A leucine on a helix of the target lay at the centre of the binding site, ringed by side chains from the binder's framework and CDR3. The target was the actinomycete TadZ/CpaE, a type II/IV secretion system ATPase associated with Flp pilus assembly, and the binder was a 116-residue nanobody. All structures were computed, and each change in binding reflects how a prediction rated the variant's interface, not a measurement.

Target sequence: MAGSRGKRSGTVVTVFAAKGGCGKTTFATNLAIALHANGARRTCLVDLDLNFGDLAATLTLQPHRALADSLPLSQRAVWSHTSIATYRPGLDCVLAPVRPGAAERIPATQVRALLTLLPTLYEYVVIDTPAQLSTHVLAAFDYSHHHVLLTTPERPALKNLRNTLDMLDLLAFGQTSRSIVVNRANGHAGITAEDIDGVVRNPIAAYLPSTWELSASVNRGVPLAESAPGHPFSLAVRRFADTRIRGGEVVAVNQETGREPPPG

Starting nanobody: EVQLVESGGGLVQAGGSLRLSCAASGSISNILLVGWYRQAPGKQRVVVASIDDDGDLTYSNSVKGRFTISRDNAKNTVYLQMNSLKPEDTAVYYCWLLLQDPQLYWGQGTQVTVSS

This is the structural model for those sequences.
């Protein structure tokens, strides 16, 4: 399955975190804004939390198109309760079904078919996943060019990330880069960069600050990367997008940790 | 906490068969995948077979057609039937189990040695 996409097809990015409440949807939304680049790159943000996703409410979207209208006939019935909405020109969002139980009727093979189609229509596809694994989430990992793994600097969250890394190593998803993002990096006394490195044993691609402006942006439905592009959170997300997603794996910015990127 | 115990390994001549068993105990819920991997001395581990929660099976190319993974949910046991064994199959075999809240478990392993 991996490697069937042409060089000109879009880039698929899966954002995952094993624990709820770590800011995954907020990060995925702001990453999609950064990749969209004010209309320069067609981008799709996919809410793969098909039972409990709230992307429409988070962005104050009014879905008015059926996703099925854009699909081959064989896929239309499966996706009949799924909407696609435009947030900004060139930035579309595939939304979780609003009808209870609709997600249980979507087989993993249909998720795979959708993820084959979307990169032919968009330059970037950003997938926001639920914290619970499923065959849907495994399909997203399998079809992604990039796995973005979010954590916070708390011992339980770091253990959950280690388990996720062990799973990804075991299942050997090929042709996929991996980037680890530590959210809410400020203010956690007693957890050092060395502590994080000892558990994670993989390079950290980005550290994101915790800030009250981020909560305010969520309540207003306007992501911080759009409303305040100069904010440290917005700059960190844009730097991550530019260095890790657009340019592939490059030398990571050496921030608060003092770590040098490893040589080539 | 989940515990996995493998059994059924041993010494066998090339062309022979073995059946590995993996008994799971403890607080087991929301299983996404179960499977087997093997590790030969000095080599990296390789997943040889798995079953997902939809019942879909996956095999590595090196064992496809010779190995069969199966599962008995009533006994919380996973099996690996290994036929037409080759010296290259010599390894320690580990069963593993992945939960949906991504907890990964594996057992102590069982040695399989295939003589020429």
């Amino acid at each position: 399955m991996a490697g069937s996409r042409g060089k000109r097809s879009g880039t698929v990015v899966t954002v995952f975190a094993a624990k709820g409440g770590c800011g995954k949807t907020t990060f995925a939304t702001n990453l999609a804004i950064a990749l969209h680049a004010n209309g320069a790159r067609r981008t799709c943000l996919v809410d793969l939390d098909l039972n409990f996703g709230d992307l429409a409410a988070t962005l104050t979207l009014q879905p008015h198109r059926a996703l099925a209208d854009s699909l081959p006939l064989s896929q239309r019935a499966v996706w009949s309760h799924t909407s696609i909405a435009t947030y900004r020109p060139g930035l579309d969002c595939v939304l979780a079904p609003v009808r209870p139980g609709a997600a249980e009727r979507i087989p993993a093979t249909q998720v795979r078919a959708l993820l084959t189609l979307l990169p032919t229509l968009y330059e970037y596809v950003v997938i926001d996943t639920p914290a619970q694994l499923s065959t849907h989430v495994l399909a997203a990992f399998d079809y992604s060019h990039h796995h973005v793994l979010l954590t916070t600097p708390e011992r339980p969250a770091l253990k959950n990330l280690r388990n996720t890394l062990d799973m990804l190593d075991l299942l050997a998803f090929g042709q996929t880069s991996r980037s680890i993002v530590v959210n809410r990096a400020n203010g956690h006394a007693g957890i050092t960069a060395e502590d994080i490195d000892g558990v994670v044993r993989n390079p950290i691609a980005a550290y994101l600050p915790s800030t009250w402006e981020l909560s305010a942006s969520v309540n207003r439905g306007v992501p911080l990367a759009e409303s305040a592009p100069g904010h440290p959170f917005s700059l960190a997300v844009r730097r991550f997008a530019d260095t890790r997603i657009r340019g592939g794996e490059v030398v990571a910015v050496n921030q608060e940790t003092g770590r040098e990127p490893p040589p080539g | 906490e989940v515990q996995l115990v493998e059994s059924g390994g041993g010494l066998v001549q090339a062309g022979g068969s073995l059946r590995l068993s993996c008994a799971a105990s403890g607080s087991i819920s929301n299983i996404l995948l179960v499977g087997w991997y093997r590790q030969a001395p000095g080599k990296q581990r390789v997943v040889v077979a798995s079953i997902d929660d939809d019942g879909d099976l996956t095999y590595s190319n090196s064992v496809k057609g010779r190995f069969t993974i199966s599962r008995d949910n009533a006994k919380n046991t996973v099996y690996l039937q290994m036929n037409s064994l080759k010296p290259e199959d010599t390894a320690v075999y580990y069963c593993w189990l992945l939960l949906q809240d991504p907890q990964l478990y594996w057992g102590q392993g069982t040695q399989v040695t295939v003589s020429s």

That leucine was the target's Leu170, which met the binder's Tyr37, Arg45, Val47, Trp96 and Leu104. Nearby, a target loop presented Leu133 to the binder's Leu32, Leu98, Gln100 and Pro102. Each candidate was made from, and compared with, the best design so far, called the reference.

## Candidate 1: position 50

Replacing serine 50 with asparagine in CDR2 gave a candidate that scored below the starting design. The serine had no consistent target partner, and the variant could not be placed reliably, so the contacts left the loss unexplained.

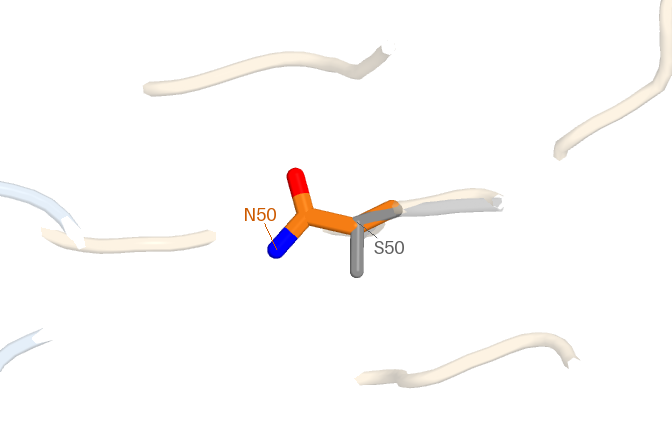
Serine 50 to asparagine, overlaid on the earlier pose, with the old side chain gray and the new one orange; target residues, blue elsewhere, are too distant to appear. Throughout, dashed lines are the polar contacts of just the one model drawn; the text follows the consensus of the predictions, so the two can differ.

## Candidate 2: position 104

With leucine 104 to tyrosine in CDR3, the modelled interface deteriorated sharply. The leucine had rested against the target's Asp166 and Leu170, whereas the variant had no dependable pose. A larger, rigid ring probably fitted poorly against this helix.

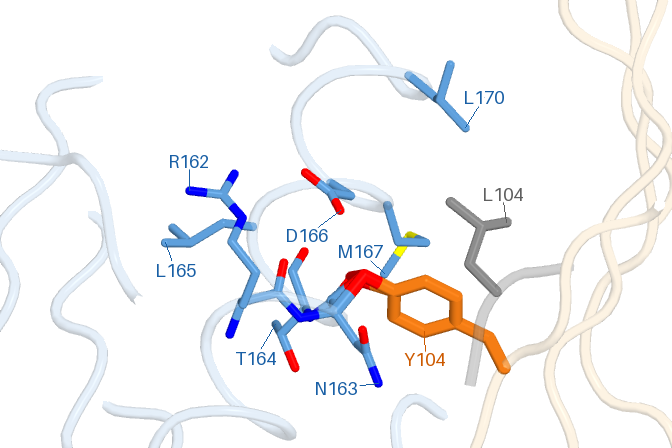
Leucine 104 to tyrosine, beside the target's Asn163, Asp166, Met167 and Leu170.

## Candidate 3: positions 33 and 102

Leucine 33 to valine in CDR1, together with proline 102 to valine in CDR3, was predicted to bind better, and both entered the reference. Val33 kept the target's Leu171 but gave up Leu138. Val102 retained Ala18 and Leu133, added packing against Asn163 and Thr164, and hydrogen-bonded to Asn163 through its backbone. Elsewhere, the binder's Asp54 gained a hydrogen bond to Thr135, and its Val47 reached Ala172. Unlike proline, valine has a backbone NH to donate, which may have helped, although neither replacement was tested alone.

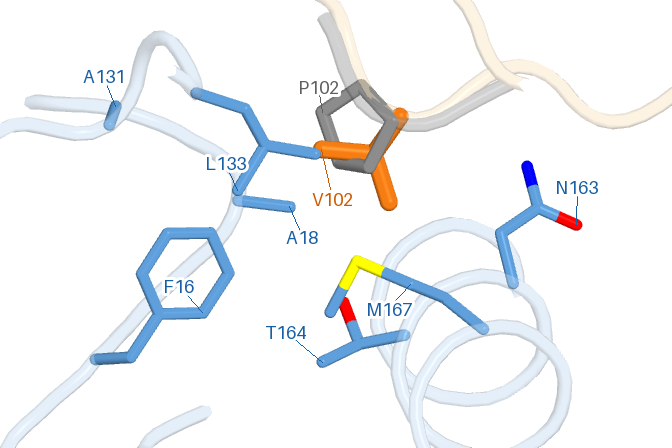
Proline 102 to valine, among the target's Phe16, Ala18, Leu133, Asn163 and Thr164.

## Candidate 4: positions 32 and 56

Leucine 32 to valine in CDR1 and aspartate 56 to glutamate in CDR2 scored about level with the reference and were not kept. The shorter Val32 still touched the target's Leu133 and Ser134 but no longer Thr135 or Leu138, while Glu56 preserved the aspartate's salt bridge to Arg112. Each replacement conserved its chemical character, which may explain the tolerance.

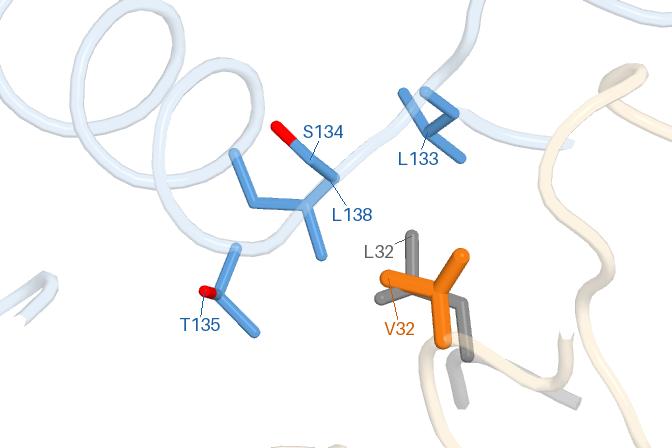
Leucine 32 to valine, with the target's Leu133, Ser134, Thr135 and Leu138.

## Candidate 5: positions 96 and 102

A candidate combining tryptophan 96 to leucine and valine 102 to leucine, both in CDR3, scored far below the reference. Trp96 had covered the target's Leu170 and Leu171, and Val102 had sat between Ala18, Leu133 and Asn163. No trustworthy pose emerged. Lost aromatic surface, a poor fit at 102, or both could have been responsible.

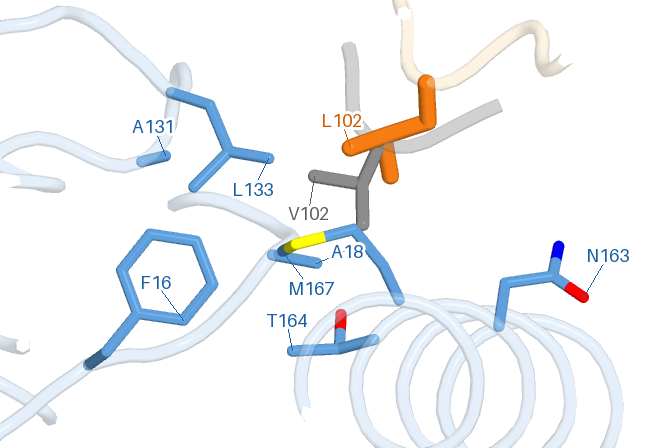
Valine 102 to leucine, near the target's Phe16, Ala18, Leu133 and Asn163.

## Candidate 6: positions 32 and 52

The modelled interface deteriorated with leucine 32 to lysine and, in CDR2, aspartate 52 to tryptophan. Lys32 traded broad nonpolar packing for a hydrogen bond to the backbone of the target's Leu133. Trp52 leaned on Leu171 instead of Thr135, and the binder's Asp54 also lost hold of Thr135. Either the new charge or the added bulk might have caused the decline.

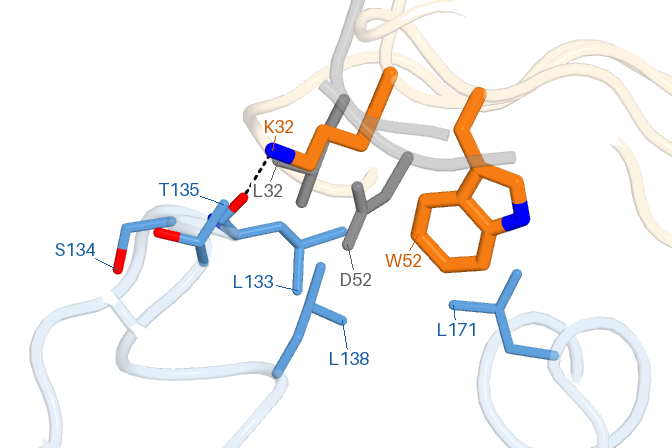
Leucine 32 to lysine and aspartate 52 to tryptophan, with the target's Leu133, Thr135, Leu138 and Leu171.

## Candidate 7: positions 32 and 104

Carrying leucine 32 to aspartate and leucine 104 to isoleucine, the nanobody was predicted to bind far worse, and its placement became uncertain. A carboxylate would be expected to suit the target's Leu133 and Leu138 poorly, but isoleucine's different branching could also have disturbed packing against Asp166 and Leu170.

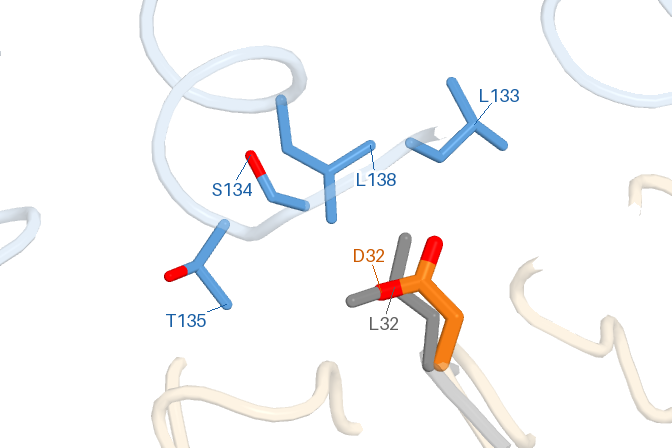
Leucine 32 to aspartate, overlaid on the earlier pose beside the target's Leu133, Ser134, Thr135 and Leu138.

## Candidate 8: position 53

Aspartate 53 to serine in CDR2 scored above the reference and was carried forward. Both residues merely grazed the target's Thr135, so contacts did not account for the gain. One possibility was reduced charge crowding among the binder's aspartates 52, 53, 54 and 56.

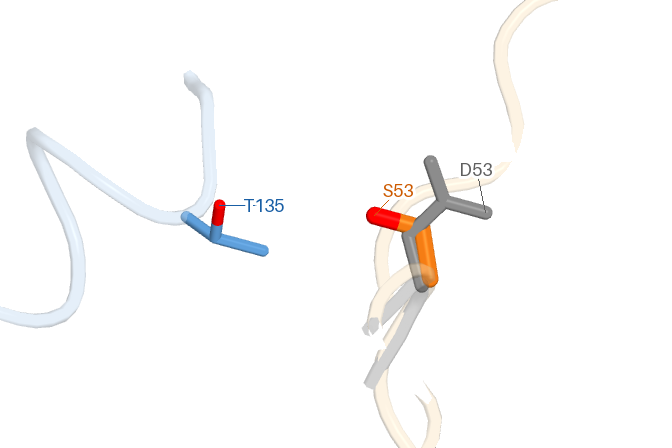
Aspartate 53 to serine, near the target's Thr135.

## Candidate 9: position 52

After aspartate 52 to glutamate, the candidate was predicted to bind worse. The aspartate had only brushed the target's Thr135 and Leu138. The longer glutamate pressed against Leu138, and the binder's Asp54 lost its hydrogen bond to Thr135. Pushing a charge onto a nonpolar surface may have been the cost.

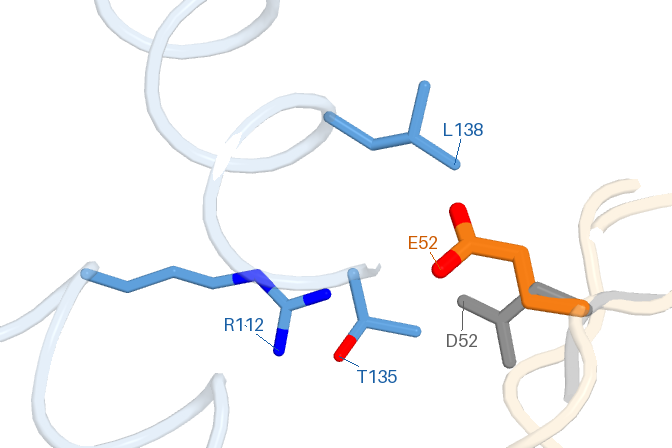
Aspartate 52 to glutamate, with the target's Arg112, Thr135 and Leu138.

## Candidate 10: position 102

Valine 102 to leucine, this time alone, scored below the reference. Leucine reached the target's Met167 but lost Phe16, Ala18 and the backbone hydrogen bond to Asn163, suggesting that this recess suited the more compact valine. The decline was milder than in candidate 5, hinting that removing Trp96 had contributed there, although the references differed.

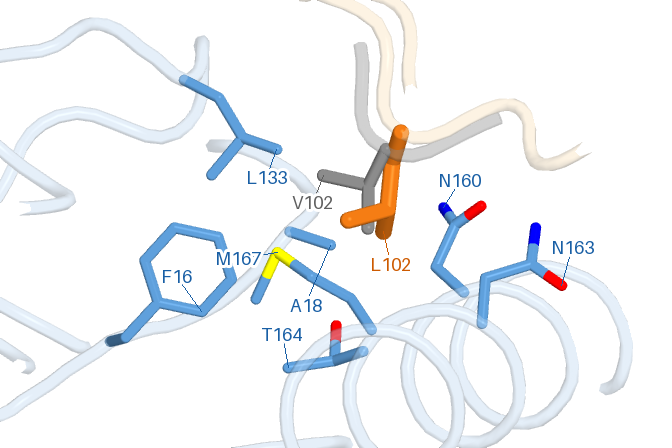
Valine 102 to leucine, among the target's Phe16, Ala18, Leu133, Asn163 and Met167.

## Candidate 11: positions 56 and 104

Aspartate 56 to isoleucine and leucine 104 to alanine made the modelled interface deteriorate severely. Ile56 could not form the salt bridge with the target's Arg112 and lay against Arg259 instead. Ala104 no longer reached Asp166 or Leu170, and the binder's Arg45 also slipped off Leu170. A charge pair and nonpolar packing vanished together, so their effects could not be separated.

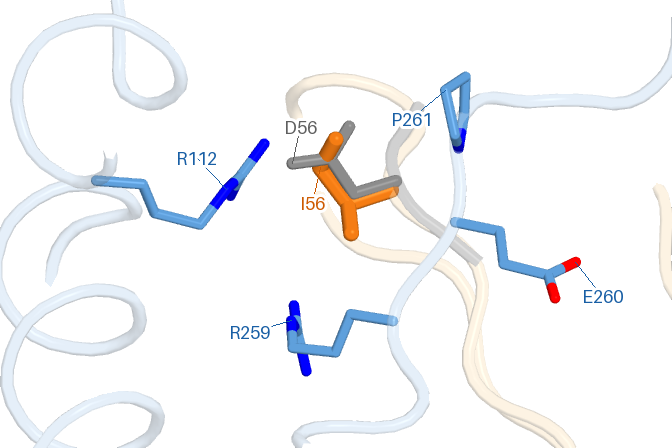
Aspartate 56 to isoleucine, with the old binder overlaid on the new pose, near the target's Arg112 and Arg259.

## Candidate 12: positions 52 and 99

Predicted binding was essentially unchanged by aspartate 52 to isoleucine and leucine 99 to tryptophan, and the reference stood. Ile52 settled against the target's Leu138, while CDR3 residue 99 only skimmed Leu133 in either form. The binder's Asp54 again lost its hydrogen bond to Thr135, so that loss alone seemed insufficient to explain candidate 9. Leu138 may simply have accepted a nonpolar neighbour more readily.

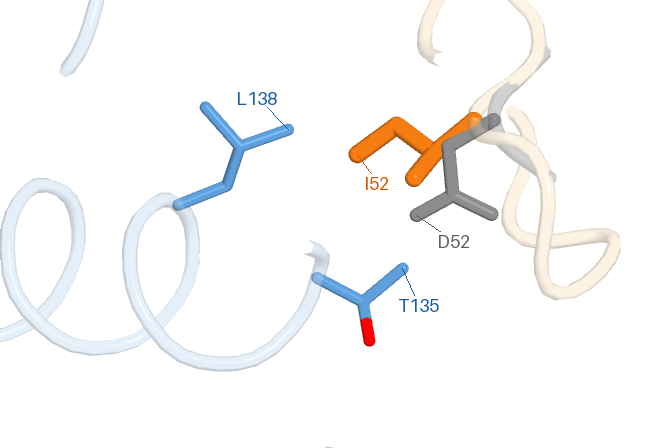
Aspartate 52 to isoleucine, beside the target's Thr135 and Leu138.

## Candidate 13: position 100

Glutamine 100 to serine in CDR3 scored on a par with the reference and was not adopted. Serine stayed against the target's Gln132, added a hydrogen bond to it, and kept the backbone-to-backbone bond with Leu133. The main chain probably mattered more here than the side chain.

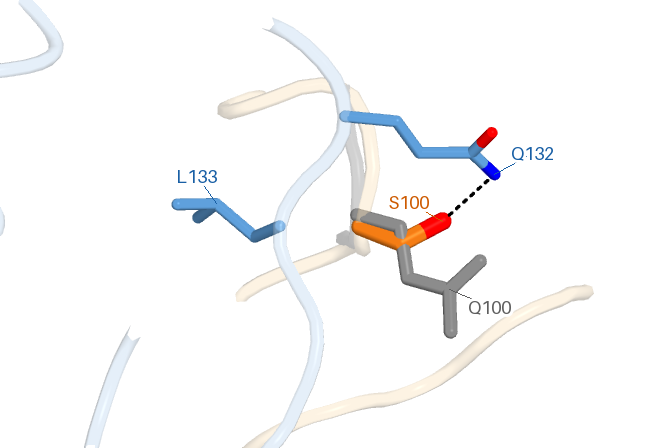
Glutamine 100 to serine, with the target's Gln132 and Leu133.

## Candidate 14: position 56

Aspartate 56 to proline scored far below the reference. The salt bridge to the target's Arg112 disappeared, with no lasting contact in its place. Taken with the glutamate and isoleucine candidates, this pointed to a need for an acid here, though proline might also have strained the backbone.

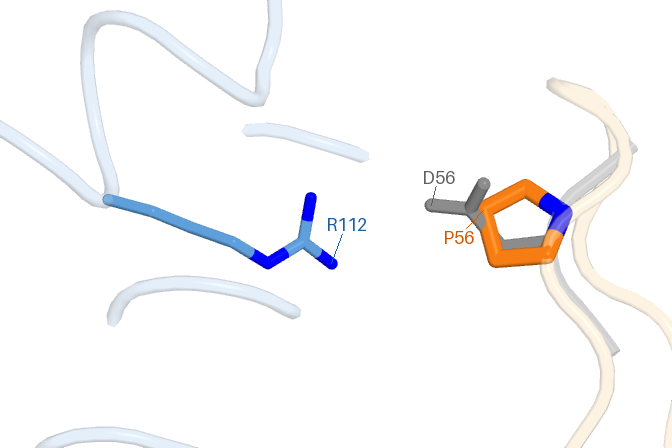
Aspartate 56 to proline, near the target's Arg112.

## Candidate 15: position 98

With leucine 98 to glycine in CDR3, the modelled interface improved, and the replacement was kept. Leucine had lain against the target's Leu133 and Met167, whereas glycine scarcely reached Met167. However, the binder's Arg45 gained a salt bridge to Asp166, its Trp96 met Met167, and its Val102 exchanged Thr164 for Asn160. Removing the side chain may have let its neighbours settle closer to the helix.

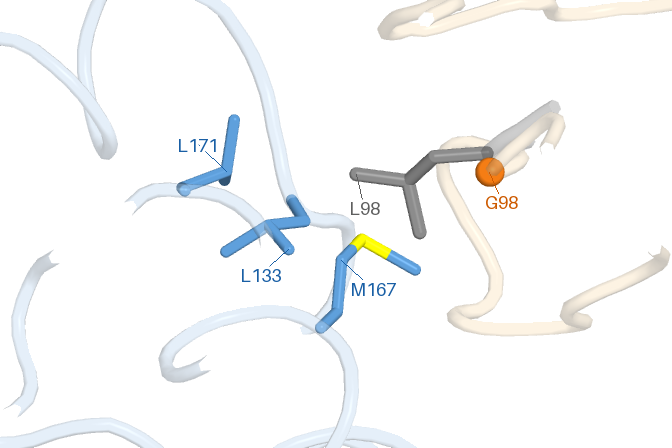
Leucine 98 to glycine, with the target's Leu133, Met167 and Leu171.

## The resulting design

Candidate 15 was the best overall, scoring far above the start with a confidently predicted interface. It carried leucine 33 to valine, aspartate 53 to serine, leucine 98 to glycine and proline 102 to valine.

Final nanobody: EVQLVESGGGLVQAGGSLRLSCAASGSISNILVVGWYRQAPGKQRVVVASIDSDGDLTYSNSVKGRFTISRDNAKNTVYLQMNSLKPEDTAVYYCWLGLQDVQLYWGQGTQVTVSS

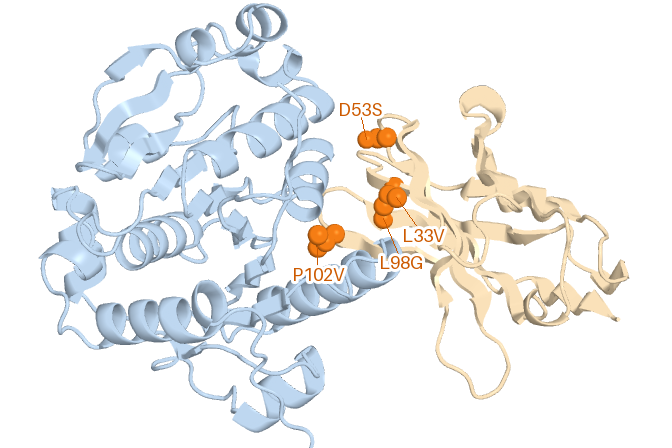
The final complex, with the target pale blue, the binder pale orange and the side chains that differ from the start as orange spheres.

The predictions favored a nonpolar collar around the target's Leu170, formed by the binder's Trp96 and Leu104 with framework Tyr37, Val47 and the stem of Arg45. Around the target's Leu133 they favored an aliphatic residue at binder position 32, a backbone hydrogen bond from 100, and a compact valine at 102 that also engaged Asn163. An acid at 56 complemented the target's Arg112, while serine at 53 and glycine at 98 outperformed larger residues.

The replacements to avoid, by the same predictions, were tyrosine at 104, proline at 56, leucine at 102, glutamate at 52 and asparagine at 50. Charge at 32, a smaller residue at 96 and other departures from Leu104 also looked unfavorable, though that evidence came only from paired replacements.